# Antibody Fv substitutions against an ArnR1-like winged helix-turn-helix protein

The target is an ArnR1-like winged helix-turn-helix domain-containing protein from the TACK group.

Target sequence: MRMGPFERKIGLGAGARRKNRTRIEIAASMLEIAKQGVRKTQLMYMGNLSFELLQKYLESLMKADLIELQQEGNQNVYRTTQKGLQFLRDYQDLQKHAAALASKKSMLEKFLSK

Starting Fv, with heavy chain (HC) and light chain (LC) each numbered sequentially: VH: QVQLQQSGAELSKPGASVKMSCKASGYNFTNYLMHWIKQRPGQGLEWIGYIEPREGDTEYNQNFKDKATLTADKSSSTAYMELSSLTSEDSAVYYCARMGSGSNYWGQGTTLTVSS VL: DIQLTQSPSSLAVSAGDNVTMSCKSSQSLLLSFFNKDALAWYQQKPGQSPKLLIYWASQRHSGVPDRFTGSGSGTDFTLTISRVQVEDLAIYYCHQIASPITFGGGTKLEIK

A model of the two together, with the target as the first chain:
């Protein structure tokens, strides 16, 4: 099975544990792009996302008040809320801690490989 | 297996219009954008625009907004492009494509020849 | 619109040579959230539709031989073909999806 690079970047794949990580990664990705306002079709081609999957995530993010729909002329534009910006800060902190743990694990494994 | 089957070659006169088709199979047509690309003989690729087939949303390259009209028929999983007010500069191969980061499916191309 | 400038426009080499071609963007293609450049390379052999070689500047598409290498970031990108083979005769296009969607003018590779 082949996935697009956006889907691989945000962890769309098999496994229950991967599914939960994928949802957080998808949310963060969408909120980051939507800081400057984004249309649904832009998210589709940048991420190679299906309409159905994208619609589900947009609805979930709107329900959580992380993203909001604005009308700009004849176009519907999604924009990250203040609460959504906090979610992004928390996600960035999570990534920083994960990188630190991976580094320490690599050091410990090095001691055992000799 | 994803497949995009385009309609056959077209011969047209200046000033006329032409409508070509791109039939999709092997995936859910209404879940992905359909792009159209122009390539004149011996020249590069030029993005025309895309259509989102479920809701009909389109976006066009500014050079083509008065030239091309993109539509889609969900029931037949077919995208269409109509070119109007044809000139010799419209003579080209036209591709439909489902594209995105890391994913790429192209039709075989439709050759349009515009001559008097 | 973001302009993509490819160089050289054409080149001819012998089988077994290494080849490098350039794509320059008028604006950065770096998508900061992904920390990746929204640039792809396509190969179009005579009489065929374009085929994806490289996306995210350096990621090989499935089935693409290791001799094709994408590199660069920001505004300057390079496609390198090591040990060029006769079947590599094609035009190579760079392509960006950062804003809006554009292609480079292409680099024609001929094999002597």
């Amino acid at each position: 099975m082949r996935m697009g690079p956006f889907e691989r970047k945000i962890g769309l794949g098999a496994g229950a544990r991967r599914k939960n990580r994928t949802r957080i990664e998808i949310a963060a990705s969408m909120l980051e792009i939507a800081k400057q306002g984004v249309r649904k079709t832009q998210l589709m081609y940048m991420g190679n996302l299906s309409f159905e999957l994208l619609q589900k995530y947009l609805e979930s993010l709107m329900k959580a008040d992380l993203i909001e729909l604005q009308q700009e002329g004849n176009q519907n534009v999604y924009r990250t809320t203040q609460k959504g910006l906090q979610f992004l800060r928390d996600y960035q902190d999570l990534q920083k801690h994960a990188a630190a743990l991976a580094s320490k694990k690599s050091m410990l494994e090095k001691f055992l490989s000799k | 297996q994803v497949q995009l089957q385009q309609s056959g070659a077209e011969l047209s006169k200046p000033g006329a219009s032409v409508k070509m088709s791109c039939k999709a199979s092997g995936y859910n047509f209404t879940n992905y954008l359909m792009h159209w690309i122009k390539q004149r003989p011996g020249q590069g690729l030029e993005w025309i625009g895309y259509i989102e087939p479920r809701e009909g949303d389109t976006e066009y390259n500014q050079n083509f907004k008065d030239k091309a009209t993109l539509t889609a028929d969900k029931s037949s999983s077919t995208a269409y492009m109509e070119l109007s007010s044809l000139t010799s500069e419209d003579s080209a191969v036209y591709y439909c494509a489902r594209m995105g980061s890391g994913s790429n499916y192209w039709g075989q191309g439709t050759t349009l020849t515009v001559s008097s | 619109d973001i302009q993509l400038t490819q160089s050289p426009s054409s080149l001819a080499v012998s089988a077994g040579d290494n080849v490098t071609m350039s794509c320059k963007s008028s604006q950065s293609l770096l998508l900061s959230f992904f920390n990746k450049d929204a640039l792809a390379w396509y190969q179009q052999k005579p009489g065929q539709s374009p085929k994806l070689l490289i996306y995210w500047a350096s990621q090989r598409h499935s089935g693409v031989p290791d001799r094709f290498t994408g590199s660069g970031s920001g505004t300057d990108f390079t496609l390198t073909i090591s040990r060029v083979q006769v079947e590599d005769l094609a035009i190579y296009y760079c392509h960006q999806i950062a804003s809006p969607i554009t292609f480079g003018g292409g680099t024609k590779l001929e094999i002597k």

All structures and binding effects described here are computed predictions, not measurements.

1. Introducing HC Glu52 to Val and LC Phe33 to Val into the binder is predicted to keep its affinity about level. HC Glu52 lies against target Thr41, Met44 and Phe51, while the shorter Val reaches only Phe51. LC Val33 keeps the contact with target Glu32, adds a backbone hydrogen bond to it, and meets target Leu88, Tyr91 and Gln92. A loss on one chain may offset a gain on the other. The starting design remains the current lead.

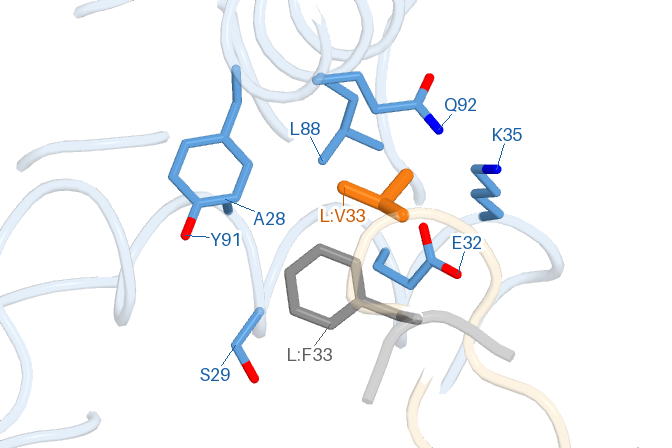
LC Phe33 to Val near target Glu32, Leu88, Tyr91 and Gln92, with the old side chain gray, the new one orange and target residues blue. These views use one predicted model apiece and draw its polar contacts as dashes; the discussion ignores those that don't recur across predictions.

2. Provided HC Ser101 to Ala is present, the binder's hold on the target is expected to stay much the same. This CDR-H3 serine only brushes target Tyr45, Met46 and Asn48, and Ala makes a backbone hydrogen bond to that Asn48. The serine hydroxyl seems to contribute little. The substitution is not carried forward.

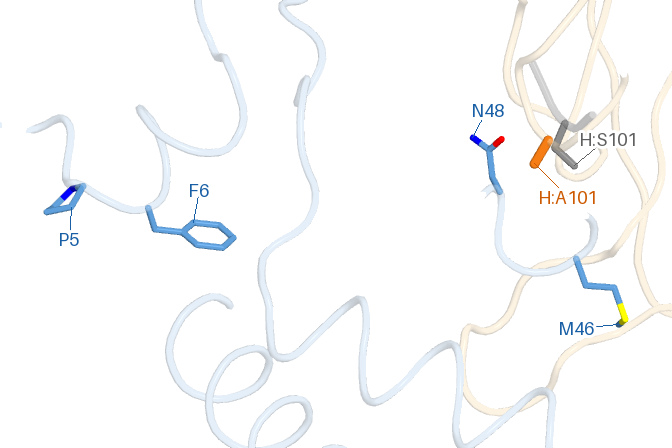
HC Ser101 to Ala, with target Met46 and Asn48.

3. Relative to the current lead, HC Asn31 to Tyr is predicted to bind far worse. In CDR-H1, Asn31 rests against target Ser50 and Glu52, forms a backbone-to-backbone hydrogen bond with target Phe51, and bonds to the backbone of target Glu52. The candidate cannot be placed reliably on the target, so its contacts are unknown. A bulky ring plausibly does not fit where a small amide lies so close to the target's main chain. Asn stays.

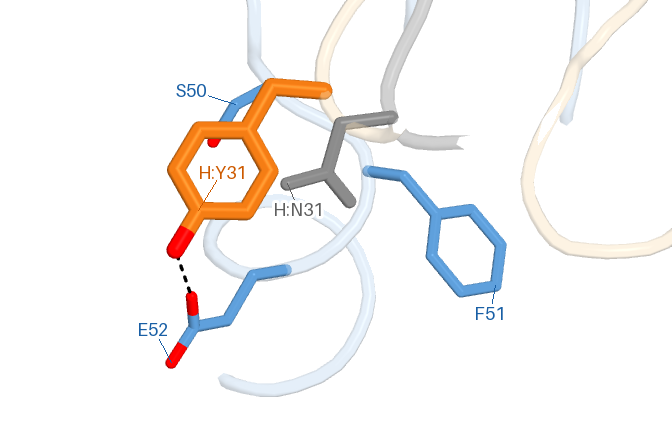
HC Asn31 to Tyr, with target Ser50, Phe51 and Glu52.

4. Against the current lead, the HC Leu33 to Gln candidate loses heavily on predicted affinity. Leu33, also in CDR-H1, covers Thr41, Met44 and Tyr45 on one target helix. No dependable binding arrangement emerges for Gln. The likely problem is that a polar amide is costly to bury against this largely nonpolar patch. Leu is retained.

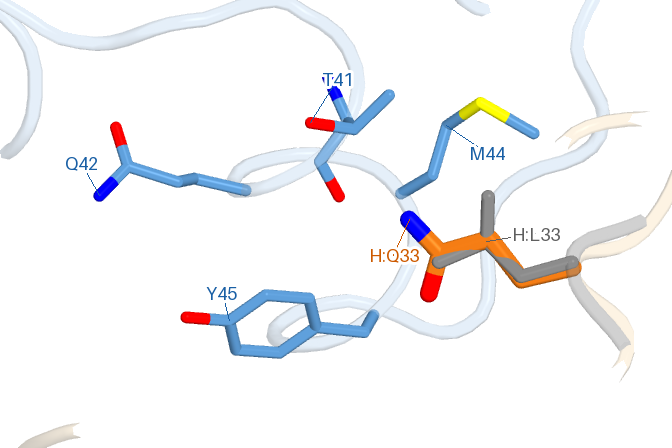
HC Leu33 to Gln, overlaid on the earlier design's pose, with target Thr41, Gln42, Met44 and Tyr45.

5. Introducing HC Asn31 to Met and LC Phe34 to Trp sharply lowers the computed affinity. In the current lead, HC Asn31 lies along target Ser50, Phe51 and Glu52, and LC Phe34 touches target Ser29. The candidate's position is too uncertain to assign new contacts. Neither substitution is isolated here, although the result agrees with candidate 3 in suggesting that HC Asn31 is hard to replace. Both are dropped.

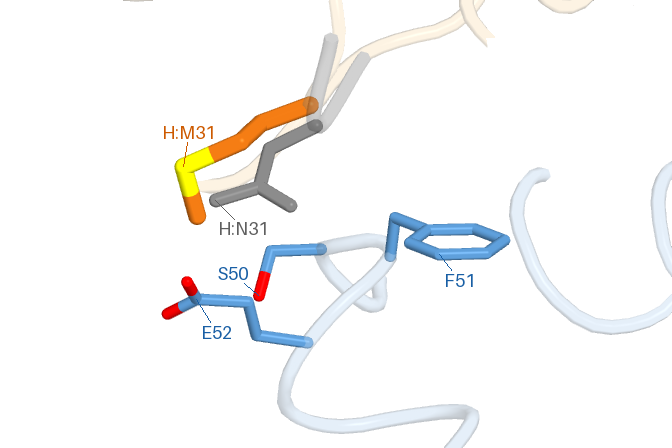
HC Asn31 to Met, with target Ser50, Phe51 and Glu52.

6. With HC Ser103 to Thr present, the modelled hold on the target is essentially unchanged. Both residues merely graze target Asn48 from CDR-H3, so the added methyl group probably has little to press against. The current lead stands.

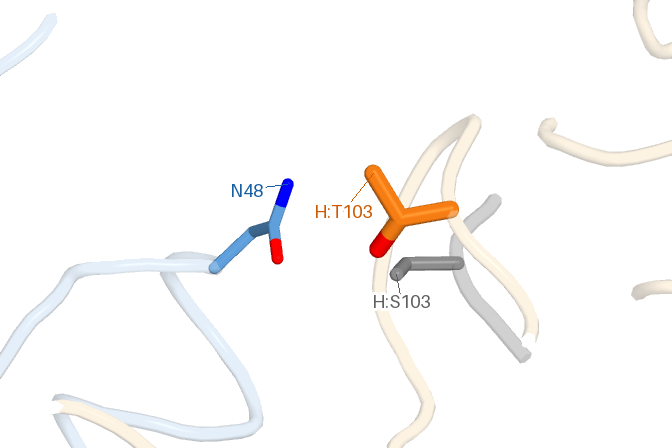
HC Ser103 to Thr, with target Asn48.

7. Relative to the current lead, HC Gly100 to Leu is predicted to bind better. Lacking a side chain, this CDR-H3 glycine makes only marginal contact with target Tyr45 and Asn48. Leu settles against Asn48 in the target's loop, and probably helps by filling space that Gly leaves open. This candidate becomes the current lead.

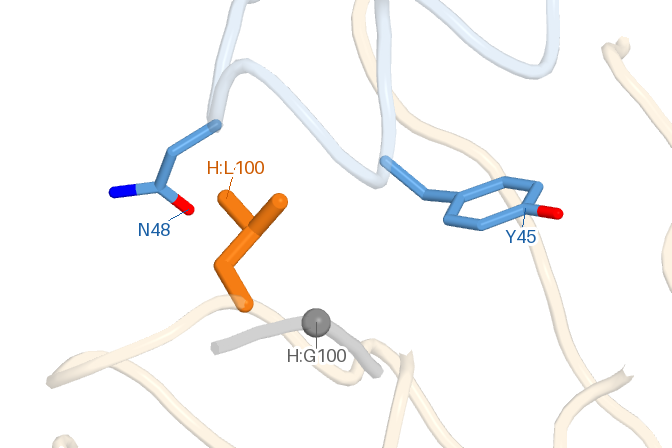
HC Gly100 to Leu, with target Tyr45 and Asn48.

8. Against the current lead, the candidate with LC Phe33 to Ile and LC Ile97 to Gly roughly ties on computed affinity. In this lead, LC Phe33 contacts target Ala28, Glu32, Leu88, Tyr91 and Gln92, and Ile keeps all but Ala28 and Leu88. LC position 97, in CDR-L3, only skims target Tyr45 and Met46 with either residue. Elsewhere, HC Asn31 loses its bond to the backbone of target Glu52, and LC Phe34 stops packing against target Glu32. The contacts do not explain why these losses cost so little. Neither substitution is kept.

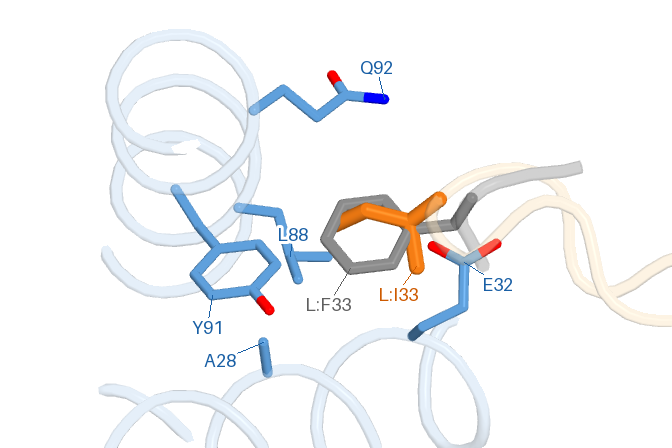
LC Phe33 to Ile, with target Ala28, Glu32, Leu88, Tyr91 and Gln92.

9. Introducing LC Phe33 to Tyr and LC Ala38 to Val, both in CDR-L1, raises the predicted affinity. Tyr keeps target Glu32, Leu88 and Gln92, trades target Ala28 and Tyr91 for Arg89, and adds a backbone hydrogen bond to target Glu32. A hydroxyl-bearing ring may suit this mix of charged and nonpolar neighbors. LC Val38 just reaches target Met46, where Ala has no consistent target contact. Nearby, LC Leu31 now meets target Glu32 and Ile33, and LC Ser32 gains a backbone hydrogen bond to target Glu32, while HC Asn31 and LC Phe34 lose the same contacts as in candidate 8. The loop appears to seat better, but neither substitution can be credited alone. Both enter the current lead.

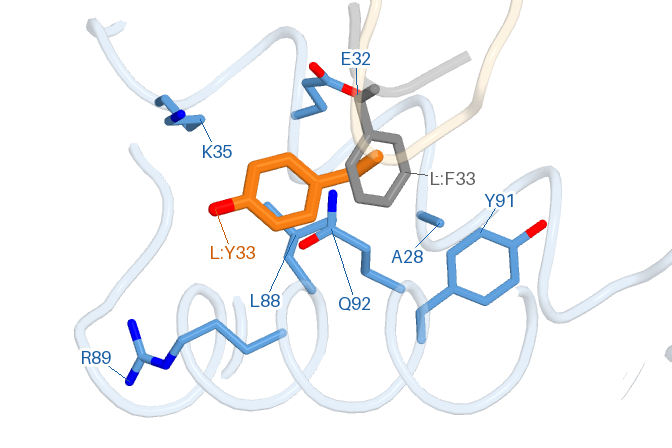
LC Phe33 to Tyr, with target Glu32, Leu88, Arg89 and Gln92.

10. Provided LC Ile97 to Gly is the only change, the binder's grip is predicted to hold about steady. Ile97 now leans on target Tyr45, whereas Gly has only faint contact with target Tyr45 and Met46. HC Arg54 gains a salt bridge with target Glu52. Either that compensates or, as candidate 8 also suggests, the Ile side chain matters little. The current lead keeps Ile.

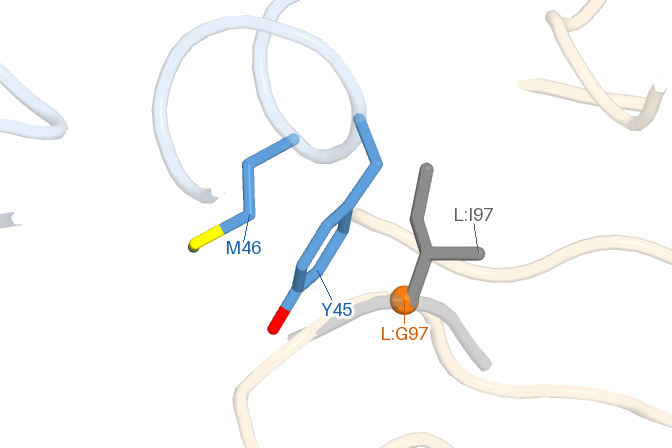
LC Ile97 to Gly, with target Tyr45 and Met46.

11. Relative to the current lead, HC Ser101 to Val is expected to bind worse. Val retains the backbone hydrogen bond that Ser now makes to target Asn48 and also presses against that residue, while HC Asn31 gains contact with target Ser50. However, HC Leu100 loses its contact with target Leu49. Since Ala is tolerated at HC position 101 in the starting design, the branched bulk of Val may be disturbing its neighbor's fit. Ser stays.

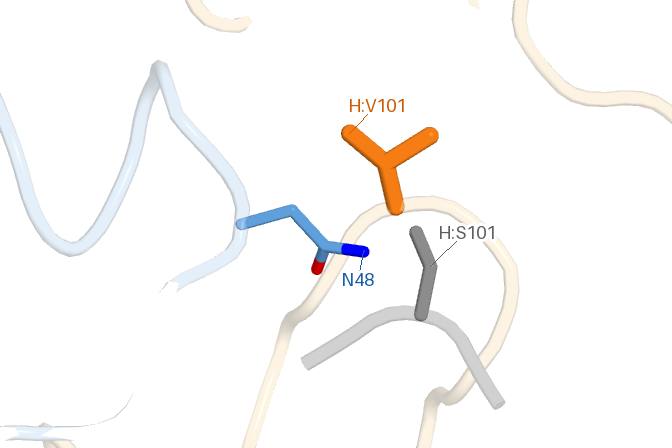
HC Ser101 to Val, with target Asn48.

12. Against the current lead, the LC Phe34 to Thr candidate wins on modelled affinity. Phe lies against target Glu25 and Ser29 and has a backbone hydrogen bond to target Glu32. Thr keeps that bond, adds a hydrogen bond to the same glutamate, and nestles among target Ala28, Ser29 and Tyr91. LC Ser32 gains a backbone hydrogen bond to target Gln92 and LC Tyr33 reaches target Lys35, though LC Leu31 lets go of target Ile33. A small side chain that can donate a hydrogen bond probably lets CDR-L1 fit this helical surface more closely. The candidate becomes the current lead.

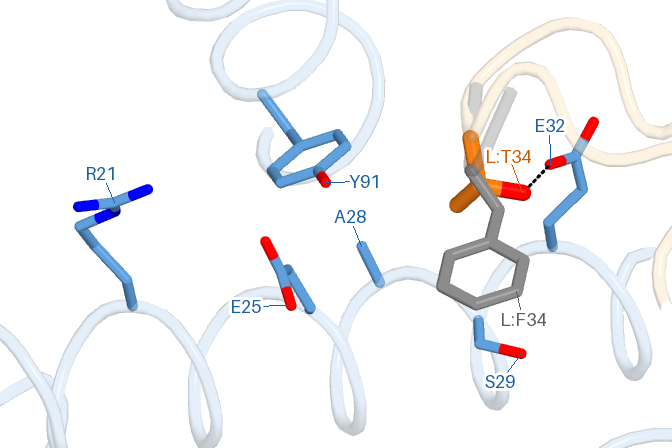
LC Phe34 to Thr, with target Glu25, Ala28, Ser29, Glu32 and Tyr91.

13. Introducing LC Leu31 to Ile and LC Ile97 to Val greatly lowers the predicted affinity. LC Ile31 keeps target Glu32 and adds target Ile33, and LC Val97 still rests on target Tyr45. Hydrogen bonds appear from HC Glu59 to target Tyr45 and from LC Ser32 to target Glu32. However, LC Ser32 loses its backbone bond to target Gln92, LC Tyr33 leaves target Lys35, and HC Glu52 leaves target Met44. Branching close to the backbone at LC position 31 may shift CDR-L1, but neither substitution is tested alone, and the contacts do not account for so large a drop. Both are discarded.

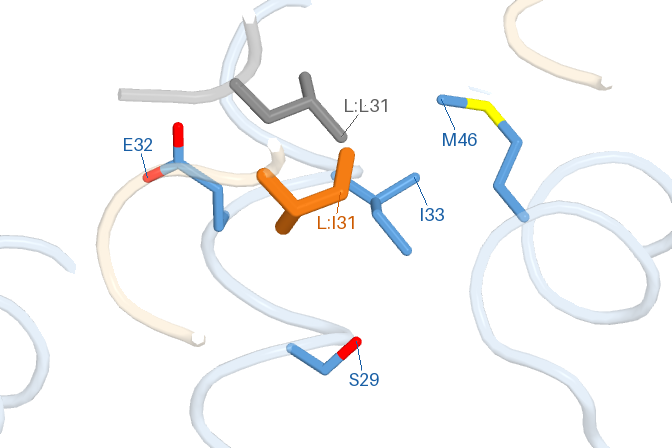
LC Leu31 to Ile, with target Ser29, Glu32, Ile33 and Met46.

14. With LC Ala98 to Tyr present, the computed hold on the target stays about the same. Ala, in CDR-L3, scarcely reaches target Met46, while Tyr lies against it. Aromatic rings often pair well with methionine, but this added contact brings no evident benefit. The substitution is not adopted.

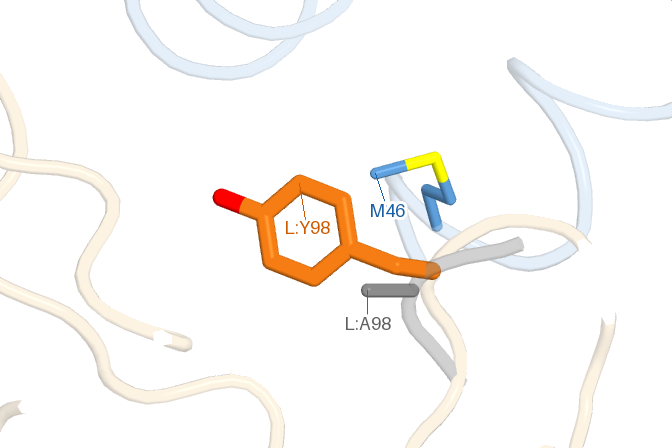
LC Ala98 to Tyr, with target Met46.

The best design overall is candidate 12, which carries HC Gly100 to Leu, LC Phe33 to Tyr, LC Phe34 to Thr and LC Ala38 to Val. It is predicted to bind far better than the starting Fv, and its interface is modelled with confidence.

Final sequence: VH: QVQLQQSGAELSKPGASVKMSCKASGYNFTNYLMHWIKQRPGQGLEWIGYIEPREGDTEYNQNFKDKATLTADKSSSTAYMELSSLTSEDSAVYYCARMLSGSNYWGQGTTLTVSS VL: DIQLTQSPSSLAVSAGDNVTMSCKSSQSLLLSYTNKDVLAWYQQKPGQSPKLLIYWASQRHSGVPDRFTGSGSGTDFTLTISRVQVEDLAIYYCHQIASPITFGGGTKLEIK

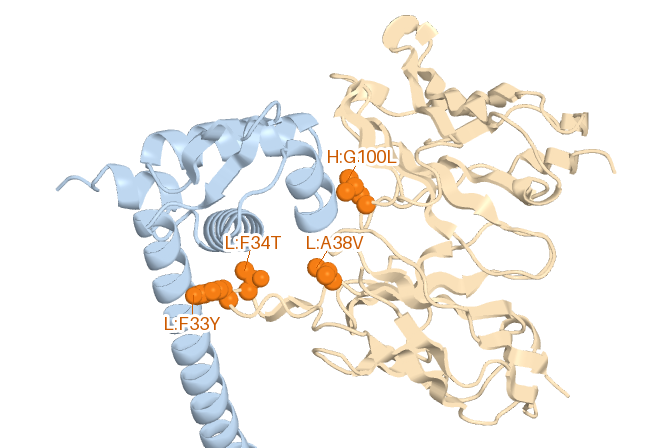
The whole final complex, with the target pale blue, the binder pale orange and side chains that differ from the start as orange spheres.

On the heavy chain, the predictions favor a small amide at HC position 31, beside target Phe51 and Glu52, and a nonpolar Leu at HC position 33, over target Thr41, Met44 and Tyr45. Around them, HC Tyr50 hydrogen-bonds to target Thr41, and HC Arg54, Glu55 and Glu59 form salt bridges with target Glu52, Lys40 and Arg39 respectively, although no candidate tests these positions. At target Asn48, the preferred pairing is a space-filling HC Leu100 next to a small residue at HC position 101.

On the light chain, the predictions favor a CDR-L1 that hydrogen-bonds to target Glu32, with Leu31 and Ser32 retained, Tyr33 accompanied by Val38, and a small, polar Thr34. They show little to gain from the changes tried at HC position 103 or LC positions 97 and 98. They argue against a bulky residue at HC position 31, a polar one at HC position 33, a branched one at HC position 101, and the seemingly conservative combination of LC Ile31 with LC Val97.